# Side-chain swaps in a nanobody against a TerB family protein

The target was a TerB family tellurite resistance protein from Pectobacteriaceae.

Target sequence: MSDANLKYAALVGLLSSLDDNVVTDEEYELIKNRNINNDVEQEDIIELIVIPWFKEYSFDAKGKVMQSLELAINNSNLDDVFNQVDFVFNCEVLDKKNFLVRIKSALDKYI

Starting nanobody, numbered sequentially along the chain: EVQLVESGGGLVQPGGSLRLSCAASGFTFSRYAMSWVRQAPGKGLEWIGRIRSSGDTKYNPSLKSLVTISRDNSKNTLYLQMNSLRAEDTATYYCARYTVPDPEFTIIWGQGTTVTVSS

Modelled complex:
């Protein structure tokens, strides 16, 4: 992992909750028929998978995630972040920035 | 404590076959996807594949024809069958559970079992 990747490490960790090697059968069954590029279904995926992991994080870990997320949302090249995760979806996330903005909005409720 | 213990390695002739085992404890094995990775001497880690609790598998495309991953959830055991082994398959083989504790992407793995392919 390069020095450039250290500032996004906490975000990559959170996004790795959706990694094909991490997702359980139970989690997969919840989201397998959802389209990550559909607004409502994207919000469902965030609530069903990402939020439960975040809620279990320590106060410090939550802070690191939020900081990493802020930095990523303001970055013009999100491929470096997203390419570190082997997402379980059959398609790539088309609007990466909007996805991160939605994640941040959802996480704000649990800080 | 999560523990993964690999076994079944050893010396094997080129063209031979070998079955590795991984005994899991300290977690509910049947709930999680499990993976195999390997490391040849002086090389980096190479992902072999993963298997979900349902038995669904995904493999490294370069190794797909040579390996089969299986599991027995009633015995908390993960298996790697390797066939038509070559000298380049000499490596330490690890079973692994990928996880994201406290948003750190982490690979939990055992001590490994060494496979040497040599005449």

Every structure and outcome here came from computational prediction, with nothing measured in a laboratory.

## The CDR3 flanks and the CDR2 arginine

The first round, Y98V in CDR3, brought a large predicted loss. Tyr98 had rested against the target's Asn21, and with valine the nanobody could no longer be placed reliably. A short, β-branched side chain may have been unable to reach that loop.

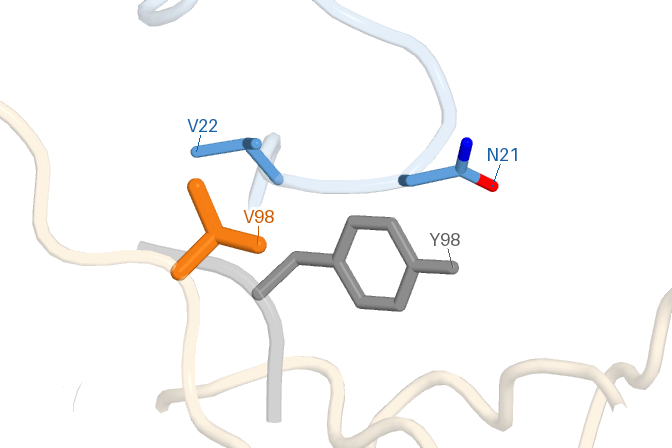
Y98V beside target Asn21 and Val22, with the old side chain gray, the new one orange and target residues blue. In every panel, a dashed line is a polar contact in that particular model; the discussion ignores those that don't recur across predictions.

With T99V, computed binding went down. Thr99 had only grazed the target's Val22 and Trp53, and valine made no consistent contact. The binder's Pro103 also lost its packing against target Tyr57 and Val65, suggesting that position 99 helped set the shape of CDR3.

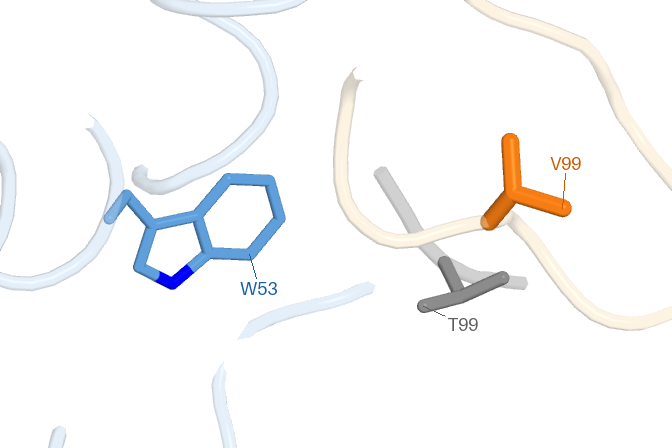
T99V near target Trp53.

The CDR2 swap R52K made the modelled interaction much weaker. Arg52 had formed a salt bridge with the target's Asp20, hydrogen-bonded to the Val23 backbone and lain against Asp25 and Tyr28. Lysine kept the charge but gave no dependable binding mode, perhaps because its amine could not bridge sites as arginine's broad guanidinium group did.

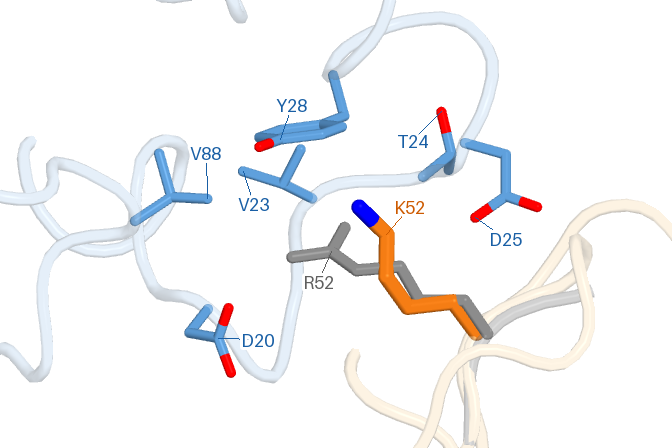
R52K laid onto the earlier design's pose, with target Asp20, Val23, Asp25 and Tyr28.

F105T produced a predicted loss, so the starting sequence remained the current lead. Phe105 had covered the target's Ser16 and Val22, whereas the smaller threonine found no lasting partner. The binder's Val100 also left target Ser16, and new contacts along target Asp20 to Val22 apparently did not compensate.

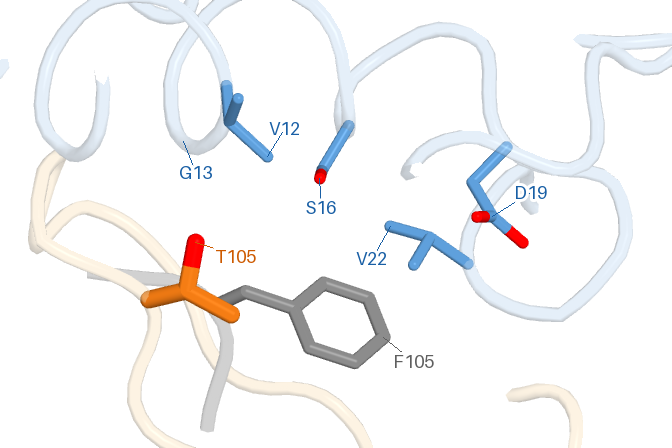
F105T with target residues including Ser16 and Val22.

## The target loop from Asp20 to Thr24

Computed binding went up with A33P in CDR1, and this variant became the current lead. Ala33 had only brushed the target's Asn21 and Val23, while proline sat against Val23 and Thr24. Its compact ring probably filled a small gap and may also have stiffened CDR1.

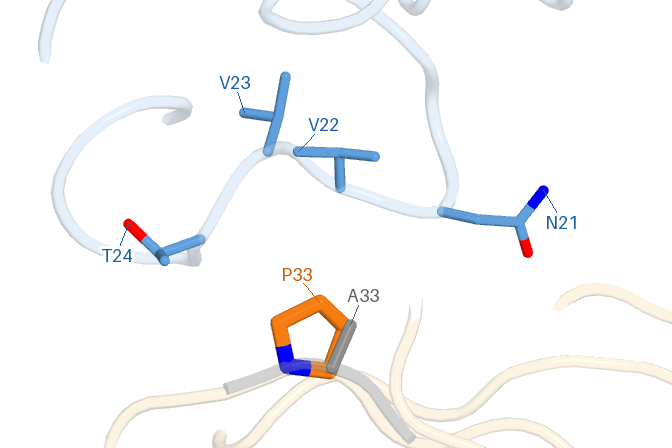
A33P beside target Asn21, Val22, Val23 and Thr24.

The next round paired R50P with Y98F, and the modelled interaction became far weaker. Arg50 had made a salt bridge with the target's Asp20 and leaned on Asn21, but proline scarcely reached either. Phe98 retained the Asn21 contact. Losing the charge pair and putting proline into a β-strand were plausible causes, although neither swap was tested alone.

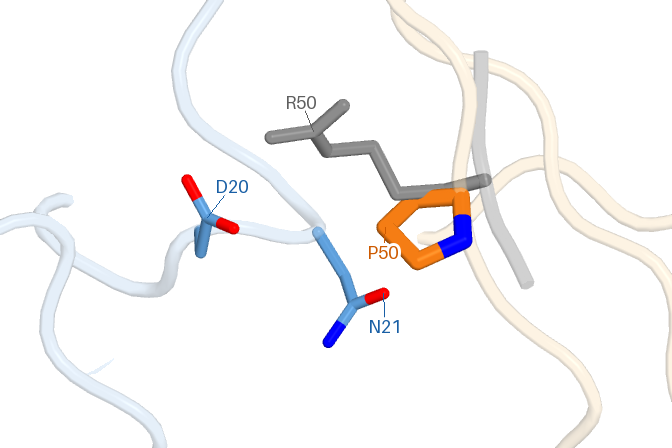
R50P with target Asp20 and Asn21.

## The helical patch and Asp25

P103L gave a predicted gain and was carried forward. Pro103 had occupied a largely nonpolar patch formed by the target's Ala10, Gly13, Tyr57, Ala61 and Val65. Leucine kept those contacts and added Leu14, which suggested a fuller hydrophobic fit. Elsewhere, the binder's Arg31 and Arg52 gained hydrogen bonds to the target backbone, while its Ser54 and Phe105 gave up contacts.

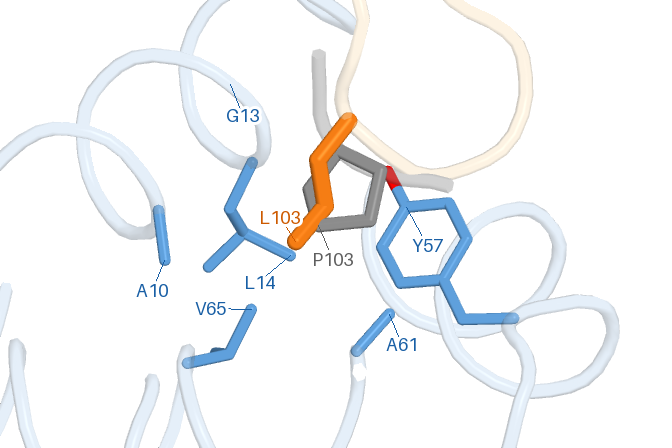
P103L among target Ala10, Gly13, Leu14, Tyr57, Ala61 and Val65.

S53A lowered computed binding. Ser53 had hydrogen-bonded to the target's Asp25 through both backbone and hydroxyl, and alanine kept neither bond. The binder's Ser54 picked up bonds to Asp25, but those just gained by Arg31 and Arg52 disappeared, so the cost may have reflected a local shift beyond the missing hydroxyl.

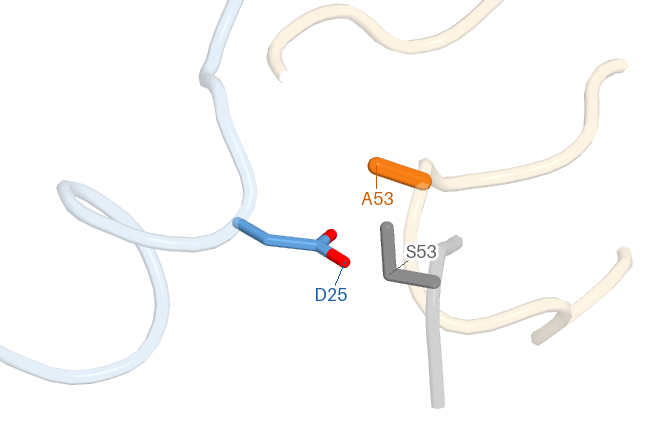
S53A beside target Asp25.

Together, Y98L and L103A strengthened the modelled interaction, and both entered the current lead. Leu98 lay against the target's Asn21, as tyrosine had. Ala103 held on to target Ala10, Gly13 and Tyr57 but released Leu14, Ala61 and Val65, while the binder's Asp102 took up contact with Ala61. These contacts did not readily explain the gain, and neither swap could be credited separately.

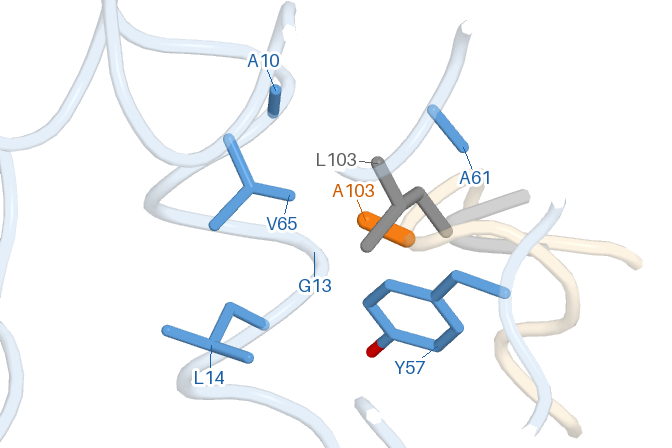
L103A among target Ala10, Gly13, Leu14, Tyr57, Ala61 and Val65.

## Around the target's Val23

P33F sent computed binding sharply down. Proline had fitted against the target's Val23 and Thr24, whereas the phenylalanine variant had no well-defined position on the target. The space seemed too tight for an aromatic ring, and proline's backbone constraint may also have been missed.

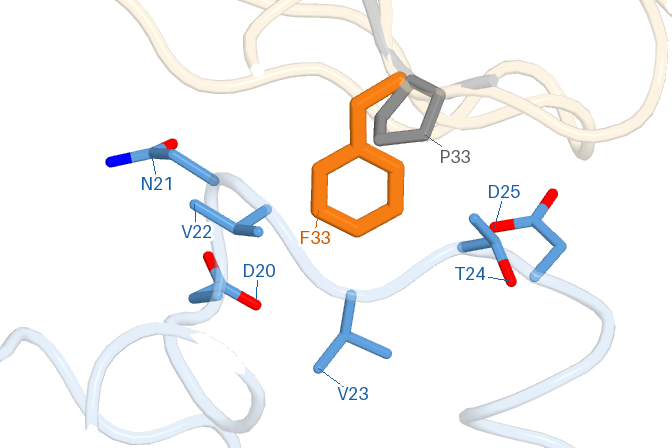
P33F along target Asp20 to Asp25.

A large predicted loss followed R52I. In the current lead, Arg52 formed salt bridges with the target's Asp20 and Asp25 and a hydrogen bond to the Val23 backbone. Isoleucine's side chain could supply none of these, and no convincing complex emerged. Taken with the lysine result, this pointed to a need for arginine's geometry as well as its charge.

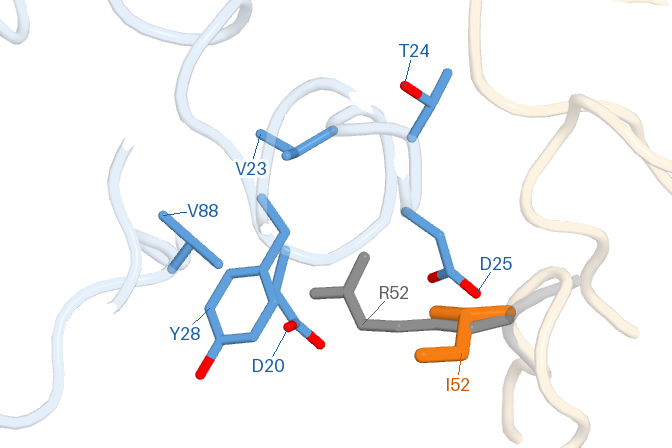
R52I laid onto the earlier design's pose, with target Asp20, Val23 and Asp25.

## CDR3 beside the target's Trp53

The modelled interaction got weaker with V100H. Valine had nestled against the target's Ser16 and Trp53. Histidine kept both, added packing with Gly13 and Ser17, and hydrogen-bonded to Tyr57 and the Gly13 backbone. The contacts therefore did not account for the loss, though burying a larger, polar ring may have cost more than its bonds returned.

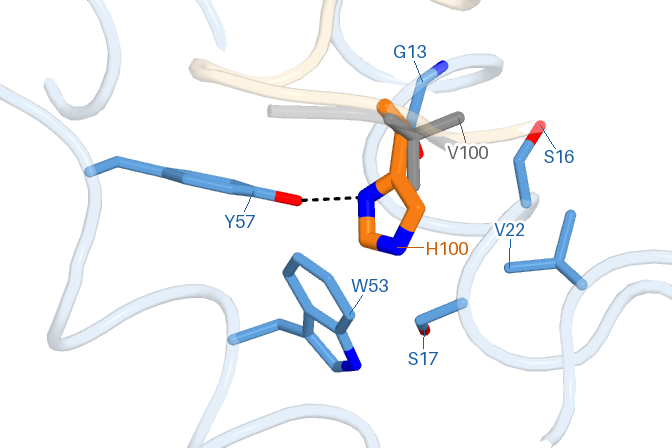
V100H with target Gly13, Ser16, Ser17, Trp53 and Tyr57.

P101I left computed binding about the same and was not adopted. Pro101 had only skimmed the target's Trp53, and isoleucine made no persistent contact. Despite some reshuffling among its neighbours, this side chain appeared to contribute little directly.

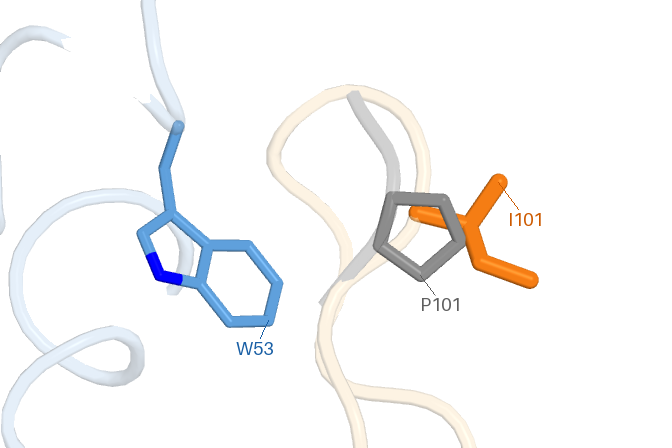
P101I near target Trp53.

## The binder loops around the target's Val22 to Asp25

S53V made no appreciable difference to predicted binding, and the current lead stood. Valine preserved the backbone hydrogen bond to the target's Asp25 and replaced the hydroxyl's bond with packing. The binder's Arg52 lost its salt bridge to Asp25 without evident penalty.

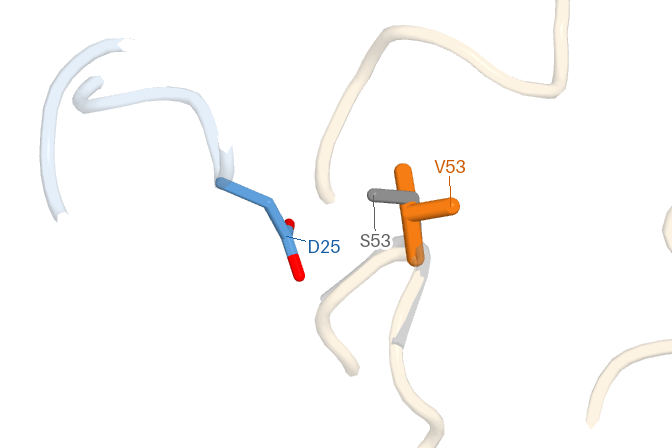
S53V beside target Asp25.

Combining P33L with S54R weakened the modelled interaction greatly. Pro33 had contacted the target's Val23 and Thr24, and the Ser54 backbone had bonded to Asp25, but the variant could not be positioned with any certainty. Crowding at position 33 would have matched the phenylalanine result, although the arginine could also have been responsible.

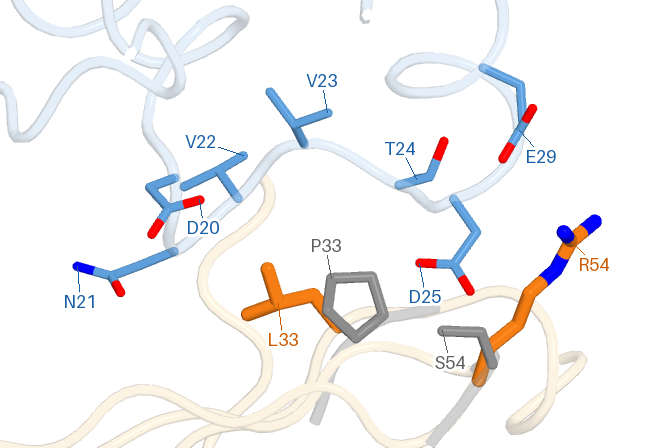
P33L and S54R with target Val23, Thr24, Asp25 and Glu29.

A round joining S53V to T99F gave a predicted loss. Val53 met the target's Asp25 just as it had alone. Phe99 stayed marginally in touch with target Val22 and lost threonine's faint contact with Trp53. Because S53V alone had been neutral, T99F was the likelier cause, possibly through a change in CDR3 shape.

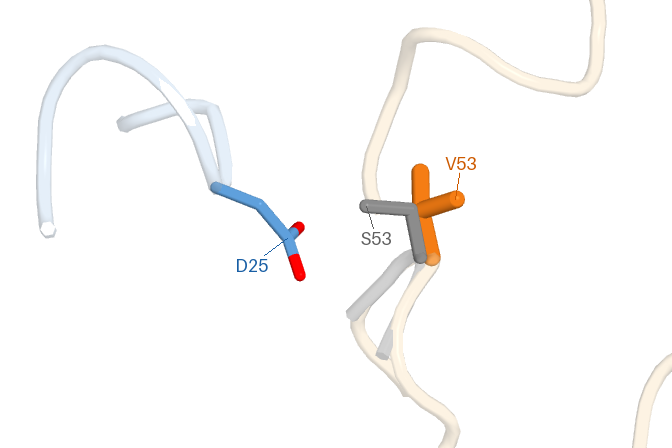
S53V, from the paired swap, with target Asp25.

Computed binding held roughly steady with S53G, which was not kept. Glycine retained the backbone hydrogen bond to the target's Asp25, although the hydroxyl's bond and the salt bridge from binder Arg52 to Asp25 were lost. Glycine and valine both preserved the backbone bond and alanine did not, so it seemed to matter more than side-chain size.

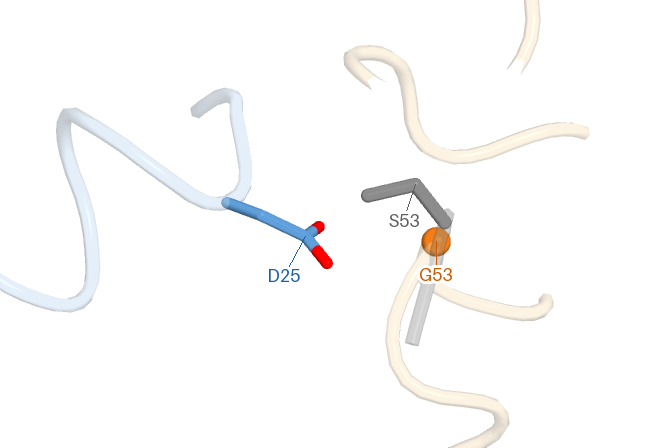
S53G beside target Asp25.

## What the predictions favored

The best design came from the ninth round and differed from the start by A33P, Y98L and P103A. Its computed binding was far stronger, and its interface was predicted with confidence.

Final sequence: EVQLVESGGGLVQPGGSLRLSCAASGFTFSRYPMSWVRQAPGKGLEWIGRIRSSGDTKYNPSLKSLVTISRDNSKNTLYLQMNSLRAEDTATYYCARLTVPDAEFTIIWGQGTTVTVSS

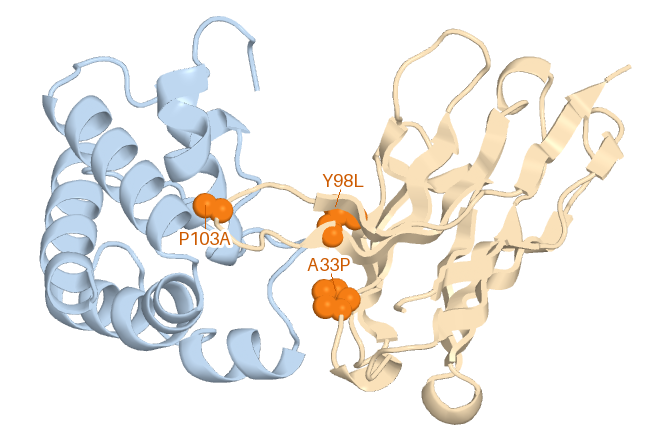
The whole final complex, with the target pale blue, the binder pale orange and side chains differing from the start as orange spheres.

The predictions favored basic side chains facing the target's acidic residues. In the final design, the binder's Arg50, Arg52 and Lys58 surrounded target Asp20, Lys58 also reached Asp86, and Arg31 paired with Glu26. Arginine at position 52 had the clearest support. Along the same target loop, the preferred binder had a compact proline at 33, leucine at 98 against Asn21, and a backbone hydrogen bond from position 53 to Asp25. Its Tyr32 and Trp47 also contacted this loop but were never varied.

In CDR3, the predictions favored threonine at 99, a small hydrophobic valine at 100 and a nonpolar residue at 103, either leucine or, alongside Leu98, alanine. Phenylalanine was preferred to threonine at 105, although it was not among the final contacts. The changes to avoid were replacing Arg52, shortening position 98 to valine, and placing bulky residues at 33 or histidine at 100. Proline at 50 was suspect on less direct evidence.